The target is a DUF1905 domain-containing protein from the Patescibacteria group, and the sequence used here may be a single domain of it. Its binding site spans several strands and the neighbouring loops, and the binder is an antibody Fv.

Target sequence: MKVFAIHGKVWKYEGPAGWYFVYVDKKISEKLREEKSAKRVAWGYIQIRAKVGKTSWDTTVFPTKEGPYLLAIKASVRKKEGIDEGDTVRVACTLL

Starting antibody: VH: QVQLVQSGAEVKKPGASVKVSCKASGYTFTSYIMNWVRQAPGQGLEWMGLILTNDGQANYAQKLQGRVTMTTDTSTSTAYMELRSLRSDDTAVYYCARLGYSGTYDYWGQGTLVTVSS VL: DIQMTQSPSSLSASVGDRVTITCKASQNINKVLGWYQQKPGKAPKRLIYSASTLQSGVPSRFSGSGSGTEFTLTISNLQPEDFATYYCQQHSLLRSTFGQGTKLEIK

The two are predicted to dock like this:
Amino acid sequence: MKVFAIHGKVWKYEGPAGWYFVYVDKKISEKLREEKSAKRVAWGYIQIRAKVGKTSWDTTVFPTKEGPYLLAIKASVRKKEGIDEGDTVRVACTLL
Amino acid sequence: QVQLVQSGAEVKKPGASVKVSCKASGYTFTSYIMNWVRQAPGQGLEWMGLILTNDGQANYAQKLQGRVTMTTDTSTSTAYMELRSLRSDDTAVYYCARLGYSGTYDYWGQGTLVTVSS
Amino acid sequence: DIQMTQSPSSLSASVGDRVTITCKASQNINKVLGWYQQKPGKAPKRLIYSASTLQSGVPSRFSGSGSGTEFTLTISNLQPEDFATYYCQQHSLLRSTFGQGTKLEIK
């Protein structure tokens, strides 16, 4: 799997760092765990290109112990696209 | 060959700021996460934070939150760590370290001694 | 945060000895654990990753074991160059933690 879509609600990670996440769907996350072509760092973090609205950026999806991956949406992307906590977003993702 | 080369030693007064550079070579800079680790004289290794080199997002150790900023310049393959409002207990050797595929640090910079003295 | 507790904090051993250093995590970290050797004035050097995989170029007298919360570094047939400080390290979501270190001294 080289391309996938995220469709989910943005939530703010508790803590001072101000990280905003959206979950990767559970079925997609299971496929990502098996994906041999994925560029992995750390504990299986996967490097991707993400696009939301008009904005594309290179970033990383993070595995969780519960199964689903997380995508962090950085502040500059949120500002350009008008994304806040609680919004539902659609993010097109390509494995790097 | 992978190399992390850091800026030279610095002497600072309390209240000042320091910015340490870490120039990477021998690999694709944006493909790895950069971490900063410090070590006070006679003490153990202390994780300071990390930066995602492909998107610029950083996460910091809680005790340093508000005083530290980590940045990158992808055009020069260089990571930076800035520590503000320096105090004497910030005297340490500061290392950059590359987080490898296994979640462990496969390459380290040579270290930068920062001395904070009145 | 995940806390890493190393024991012992220091130990003395002789050339030829077998020594064991333990690292305990406050939570399950699977096998995301590294072991590092540090000599005075030098940057740390990775010995072991993924809890038990030996870094290329590291002598086979070093070995690592463990999974979950308890991990061990073993040094067999201790050599003069093995007297150093040893650290374990874990990485989880966006954070790393080091053990406090174990100083291995000749005696």
């Amino acid at each position: 799997m080289k391309v996938f879509a995220i469709h989910g609600k943005v939530w703010k990670y508790e803590g001072p760092a101000g990280w905003y996440f959206v979950y990767v769907d559970k079925k997609i996350s299971e496929k990502l765990r098996e994906e041999k072509s994925a560029k992995r760092v750390a504990w299986g973090y996967i490097q991707i290109r993400a696009k939301v609205g008009k904005t594309s950026w290179d970033t990383t999806v993070f595995p969780t112990k519960e199964g689903p991956y997380l995508l962090a949406i950085k502040a500059s992307v949120r500002k350009k696209e008008g994304i806040d906590e609680g919004d539902t977003v659609r993010v097109a993702c390509t494995l790097l | 060959q992978v190399q992390l080369v850091q800026s030279g030693a610095e002497v600072k007064k309390p209240g000042a700021s320091v910015k340490v550079s870490c120039k990477a070579s021998g690999y694709t800079f944006t493909s790895y996460i950069m971490n900063w680790v410090r070590q006070a004289p006679g003490q153990g290794l202390e994780w300071m934070g990390l930066i995602l080199t492909n998107d610029g997002q950083a996460n910091y150790a809680q005790k340093l939150q508000g005083r530290v900023t980590m940045t990158t310049d992808t055009s020069t393959s260089t990571a930076y760590m800035e520590l503000r409002s320096l105090r004497s207990d910030d005297t340490a050797v500061y290392y950059c370290a590359r987080l490898g595929y296994s979640g462990t640090y496969d390459y380290w910079g040579q270290g930068t001694l920062v001395t904070v003295s009145s | 945060d995940i806390q890493m507790t190393q024991s012992p904090s220091s130990l003395s051993a002789s050339v030829g000895d077998r020594v064991t250093i333990t690292c305990k995590a406050s939570q399950n970290i699977n096998k995301v654990l590294g072991w590092y050797q540090q000599k005075p004035g030098k940057a740390p050097k990775r010995l072991i990753y993924s809890a038990s995989t030996l870094q290329s170029g590291v002598p086979s007298r070093f070995s690592g074991s463990g999974s979950g919360t308890e991990f061990t570094l073993t040094i067999s047939n201790l050599q003069p160059e093995d007297f150093a400080t040893y650290y374990c390290q874990q990485h989880s979501l966006l954070r790393s933690t080091f053990g406090q270190g174990t100083k291995l001294e000749i005696k």

Residues are numbered sequentially along each chain, not by an antibody convention. The target's strands bring Thr59, Thr60 and Phe62 to the site, while its loops supply Tyr13, Trp19, Trp43, Tyr45, Lys65 and Lys74. All structures and binding outcomes described here are computed, not measured.

The first variant changes light-chain Leu94 to Lys. This CDR-L3 leucine rests against the target's Trp19 and Phe62, and its backbone forms a hydrogen bond with Tyr45. Predicted binding is sharply reduced, and the starting antibody remains the parent sequence. The variant cannot be placed reliably on the target, so its contacts are unknown. A charged amine is probably costly to bury among aromatic rings.

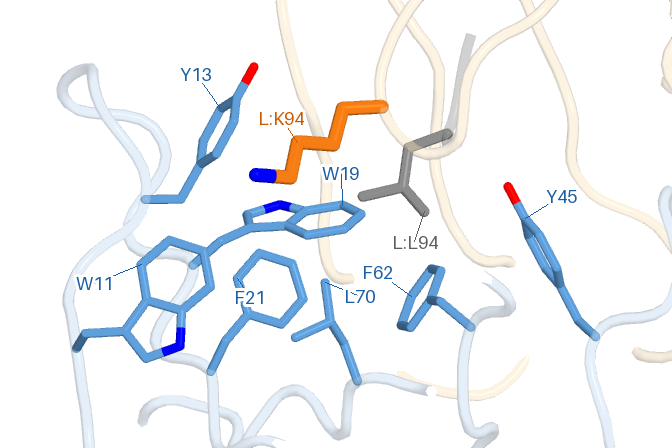
Light-chain Leu94 to Lys near target Trp19, Tyr45 and Phe62, with the old side chain in gray, the new one in orange and target residues in blue. Each close-up shows one of several predicted models, with close polar atoms joined by dashes; the text goes by what most predictions agree on, which may be fewer bonds.

In CDR-H2, heavy-chain Asp55 to Asn alters a residue that lies against target Thr59 and Lys74, hydrogen-bonding to the threonine through its side chain and to the lysine through its backbone. The variant is predicted to bind more weakly and is set aside. No trustworthy model of the complex emerges. Since asparagine has nearly the shape of aspartate, the lost charge or altered hydrogen bonding is the likely cause.

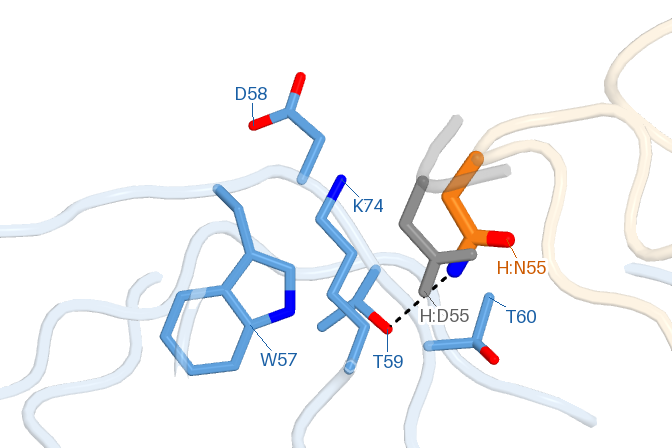
Heavy-chain Asp55 to Asn, with target Asp58, Thr59 and Lys74.

Heavy-chain Gly100 to Ile adds a branched side chain in CDR-H3, where the glycine makes a backbone-to-backbone hydrogen bond with target Ala42. Predicted binding is essentially unchanged, so glycine stays. The isoleucine only grazes target Ala42 and Trp43, while heavy-chain Tyr101 gains a main-chain hydrogen bond with Trp43. One backbone bond may simply compensate for another.

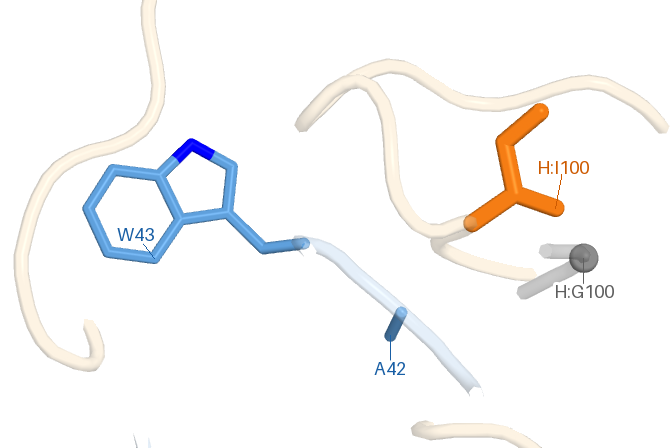
Heavy-chain Gly100 to Ile, beside target Ala42 and Trp43.

Light-chain Ser92 to Tyr enlarges a CDR-L3 residue whose contact is a backbone hydrogen bond to target Tyr45. Predicted binding is improved, and the mutation enters the parent sequence. The tyrosine lies against target Lys65 and hydrogen-bonds to its backbone. Its length probably lets it reach a loop that serine cannot, with a ring suited to the hydrocarbon stem of lysine.

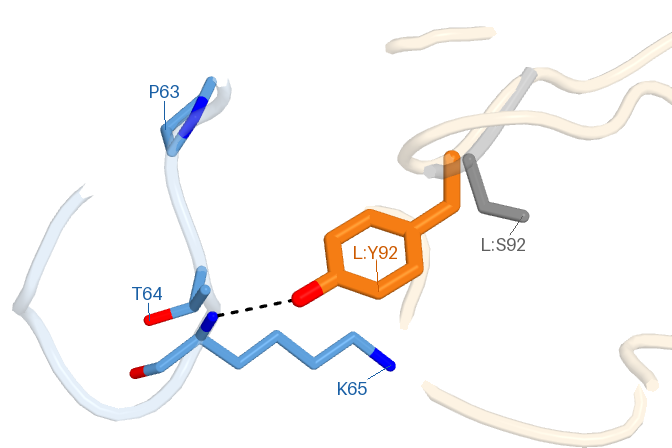
Light-chain Ser92 to Tyr, with target Pro63, Thr64 and Lys65.

Light-chain Asn30 to Asp introduces a negative charge in CDR-L1, where the asparagine has no persistent contact with the target. The variant is about level with the parent sequence by the score and is not adopted. Aspartate finds no lasting partner either, which plausibly explains the indifference.

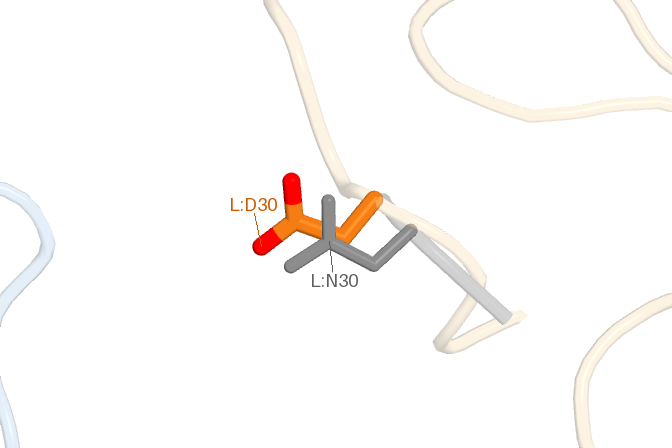
Light-chain Asn30 to Asp, with no target residue near enough to draw.

Another amide becomes an acid in heavy-chain Gln57 to Glu, at a CDR-H2 position that leans on target Trp19 and Lys74. This variant is predicted to bind far more weakly, and glutamine is retained. Glutamate touches the same residues, so the contacts do not explain the loss. One possibility is that shielding a carboxylate from water beside the tryptophan costs more than the nearby lysine repays.

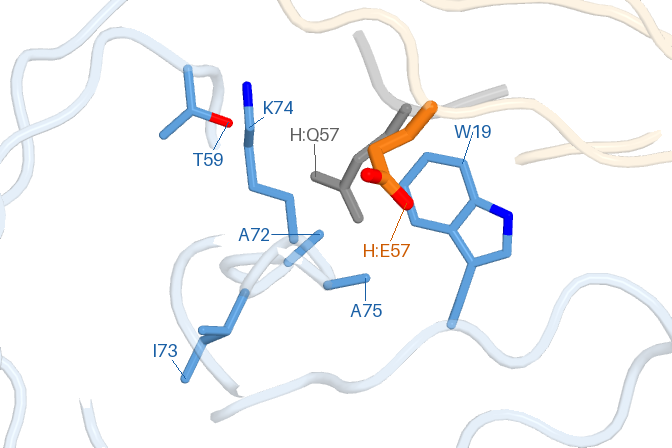
Heavy-chain Gln57 to Glu, among target Trp19, Ala72 and Lys74.

Heavy-chain Leu50 to Phe, also in CDR-H2, replaces a side chain that does not consistently reach the target. The result is superior by the score and becomes the parent sequence. Phenylalanine meets target Trp19. Elsewhere, heavy-chain Asn54 gains a hydrogen bond to target Thr60, and light-chain Leu93 settles against target Phe62. The larger ring appears to fill space beside the tryptophan and may help seat the surrounding loops.

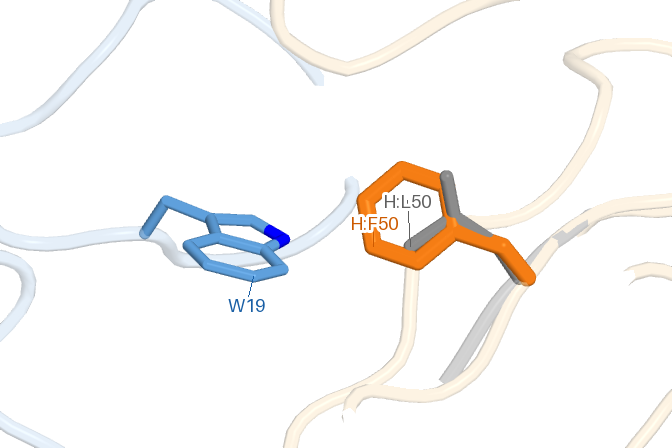
Heavy-chain Leu50 to Phe, next to target Trp19.

The next variant combines three heavy-chain mutations: Ile33 to Thr in CDR-H1, with Tyr101 to Phe and Gly103 to Met in CDR-H3. In the parent sequence, the isoleucine contacts target Tyr45, the tyrosine contacts target Arg40 and Val41, and the glycine just brushes target Ala42 and Trp43. The combination is predicted to bind more tightly, and all three are carried forward.

Threonine keeps the Tyr45 contact, phenylalanine shifts to target Lys39, and methionine lies across target Gly44 and Tyr45. Heavy-chain Leu52 and Asn54 pick up target Thr60 and Asp58, respectively, and light-chain Asn30 reaches target Trp43. In exchange, heavy-chain Thr30 loses its hydrogen bond to target Gln47, and heavy-chain Leu99 leaves target Ala42. Methionine against an aromatic ring is often favorable, but this variant alone cannot apportion the credit.

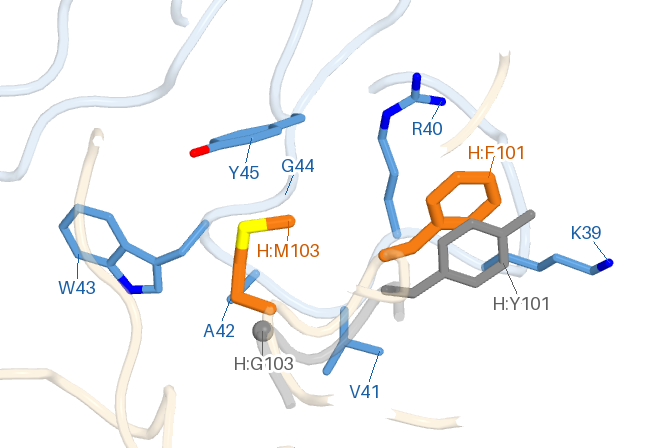
Heavy-chain Tyr101 to Phe and Gly103 to Met, along target residues Lys39 through Tyr45.

Heavy-chain Met103 to Gly is then tried together with light-chain Gln55 to Asp and Tyr92 to Met. The methionine being replaced covers target Gly44 and Tyr45, and the glutamine, in CDR-L2, has no regular target partner. The tyrosine now touches target Trp43, Thr64 and Lys65 and still bonds to the lysine's backbone. Predicted binding is greatly reduced, and the parent sequence stands.

Glycine only skims target Trp43, aspartate remains unengaged, and light-chain Met92 keeps just the Lys65 contact, without the hydrogen bond. Some contacts form elsewhere, but CDR-H2 loses those with target Asp58 and Thr60. Stripping packing from two positions at once is a plausible cause, although the individual effects are not separated here.

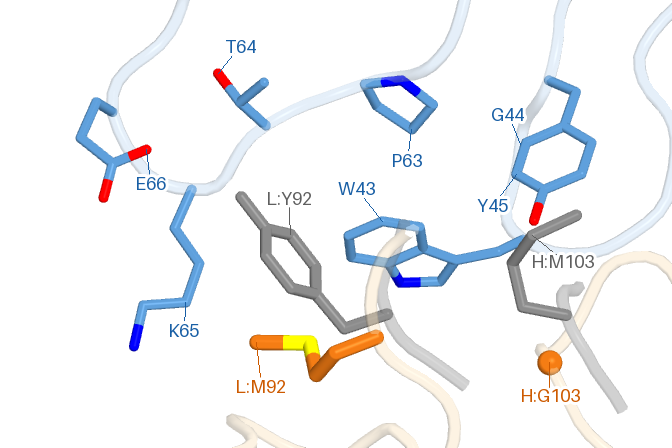
Light-chain Tyr92 to Met and heavy-chain Met103 to Gly, with target Trp43, Tyr45, Thr64 and Lys65.

Made alone, heavy-chain Met103 to Gly isolates the side chain that rests on target Gly44 and Tyr45. The variant is inferior by the score, so methionine stays. Glycine again makes only glancing contact with target Trp43. The contacts gained elsewhere with target Thr60, Asp58 and Trp43 disappear, and the earlier ones with Gln47 and Ala42 return. Methionine therefore seems to influence how the whole antibody sits. The milder loss here suggests that one or both light-chain mutations added to the preceding variant's penalty.

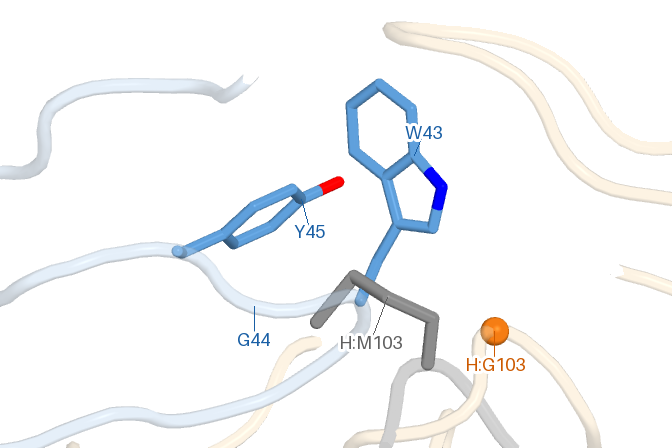
Heavy-chain Met103 to Gly, beside target Trp43, Gly44 and Tyr45.

Light-chain Arg95 to Leu removes a positive charge from CDR-L3, at a position with no sustained target contact. Predicted binding is improved, and leucine joins the parent sequence. It makes no sustained contact either, so direct interactions cannot account for the gain. It may stabilize the loop or ease repulsion from a site rich in lysines.

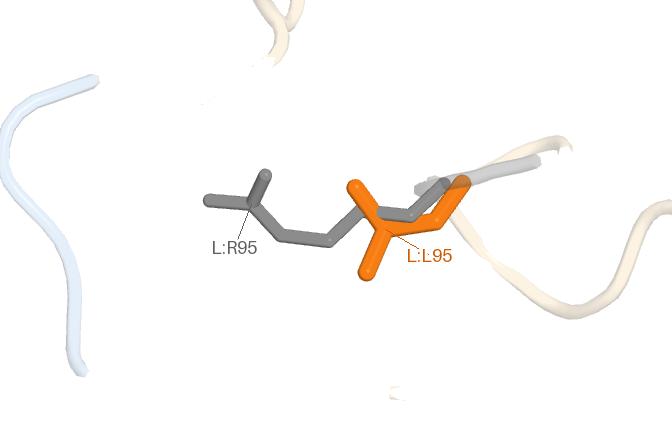
Light-chain Arg95 to Leu, with no target residue close enough to appear.

One position away, light-chain Leu94 to Phe changes a residue now surrounded by target Tyr13, Trp19, Phe21 and Phe62. The variant is predicted to bind more weakly and is dropped. Phenylalanine keeps the other rings but loses Phe62. Heavy-chain Gln57 gains a hydrogen bond to the backbone of target Ala72, yet heavy-chain Asn59 loses its bond to target Trp19, and CDR-L3 neighbours lose packing against target Tyr13 and Tyr45. Together with the lysine result, this suggests a pocket that selects for size and shape as well as hydrophobicity.

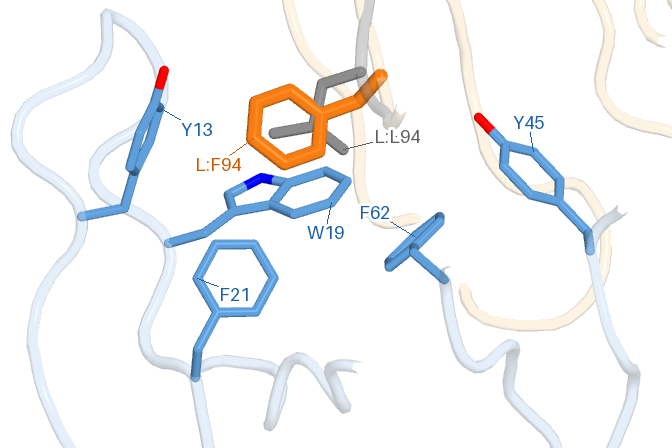
Light-chain Leu94 to Phe, among target Tyr13, Trp19, Phe21 and Phe62.

Heavy-chain Phe101 to Leu trims a CDR-H3 ring that at this stage lightly touches target Lys39, Arg40, Val41 and Gly44. Predicted binding is reduced, and phenylalanine is kept. Leucine makes only faint contact with target Ala42 and Trp43. In the light chain, His91 loses its packing against target Tyr45, and Leu93 trades target Tyr13 and Phe62 for Leu70. The ring may matter indirectly, by supporting an orientation that suits CDR-L3.

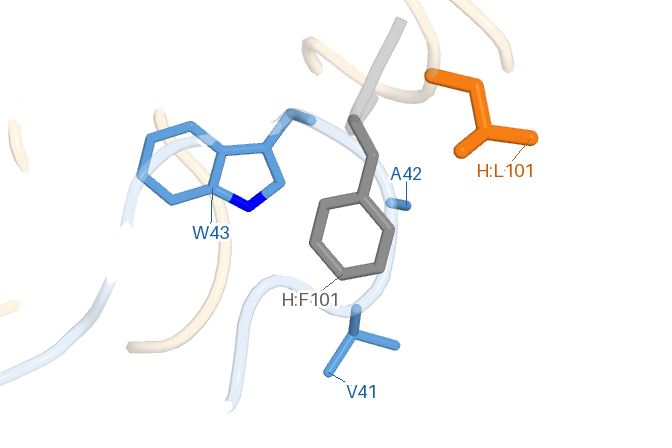
Heavy-chain Phe101 to Leu near target Val41, Ala42 and Trp43, with the old binder superimposed on the new pose.

Heavy-chain Asp55 to Asn recurs in the current parent sequence, where aspartate still touches and hydrogen-bonds to target Thr59 and Lys74. Once more it is inferior by the score and is not kept. Asparagine preserves the Lys74 contacts but leaves Thr59 for the backbone of target Asp58, and heavy-chain Asn54 loses its bond to target Thr60. Replacing an acceptor oxygen with a donor group probably disrupts the hydrogen bonds along this strand.

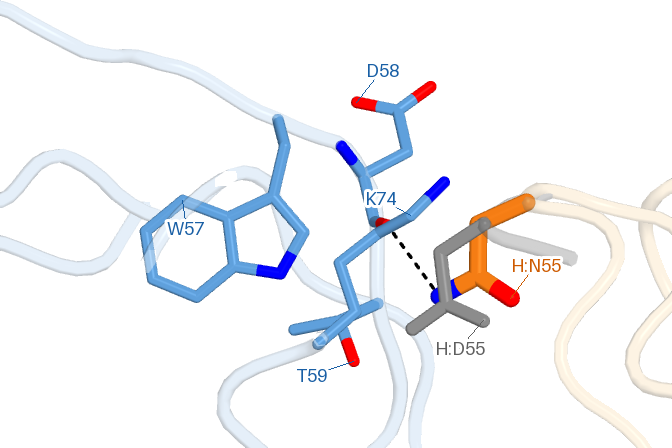
Heavy-chain Asp55 to Asn, with target Trp57, Asp58, Thr59 and Lys74.

Light-chain Leu93 to Ile moves the branch point of a CDR-L3 residue that contacts target Tyr13 and Phe62 and bonds through its backbone to Tyr45. Weaker binding is predicted, and leucine remains. Isoleucine retains the hydrogen bond and Phe62 but exchanges Tyr13 for target Leu70, while heavy-chain Phe50 gains contact with target Tyr45. Branching closer to the backbone seems to fit this aromatic surface less well.

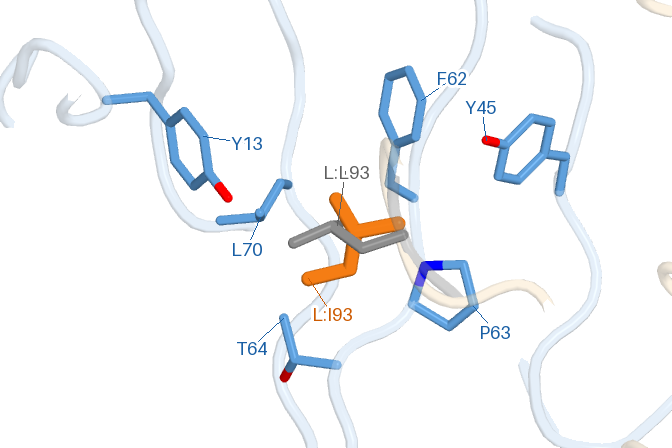
Light-chain Leu93 to Ile, with target Tyr13, Tyr45, Phe62 and Leu70.

The best design overall carries heavy-chain Ile33 to Thr, Leu50 to Phe, Tyr101 to Phe and Gly103 to Met, with light-chain Ser92 to Tyr and Arg95 to Leu. It is predicted to bind far more tightly than the starting antibody, and its interface is modelled with confidence.

Final antibody: VH: QVQLVQSGAEVKKPGASVKVSCKASGYTFTSYTMNWVRQAPGQGLEWMGFILTNDGQANYAQKLQGRVTMTTDTSTSTAYMELRSLRSDDTAVYYCARLGFSMTYDYWGQGTLVTVSS VL: DIQMTQSPSSLSASVGDRVTITCKASQNINKVLGWYQQKPGKAPKRLIYSASTLQSGVPSRFSGSGSGTEFTLTISNLQPEDFATYYCQQHYLLLSTFGQGTKLEIK

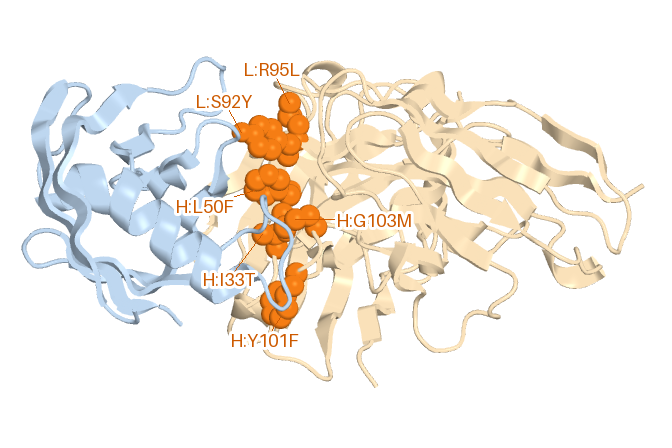
The whole final complex, with the target in pale blue, the antibody in pale orange and side chains that differ from the start as orange spheres.

Against this target, the predictions favor closely fitted nonpolar side chains on its aromatic residues. Light-chain Leu93 and Leu94 together cover target Tyr13, Trp19, Phe21 and Phe62, heavy-chain Phe50 and Leu52 meet target Trp19, and heavy-chain Met103 lies on target Gly44 and Tyr45. Around these, they favor specific hydrogen bonds: light-chain Tyr92 to the backbone of target Lys65, and heavy-chain Asn54 and Asp55 to the strand bearing target Thr59 and Thr60. They also prefer phenylalanine over leucine at heavy-chain 101 and leucine over arginine at light-chain 95, despite little direct contact.

The changes most strongly disfavored on their own put a new charge beside target Trp19, as lysine at light-chain 94 or glutamate at heavy-chain 57. Even conservative exchanges reduce predicted binding where the fit is specific, so the predictions also argue against asparagine at heavy-chain 55, isoleucine at light-chain 93 and phenylalanine at light-chain 94.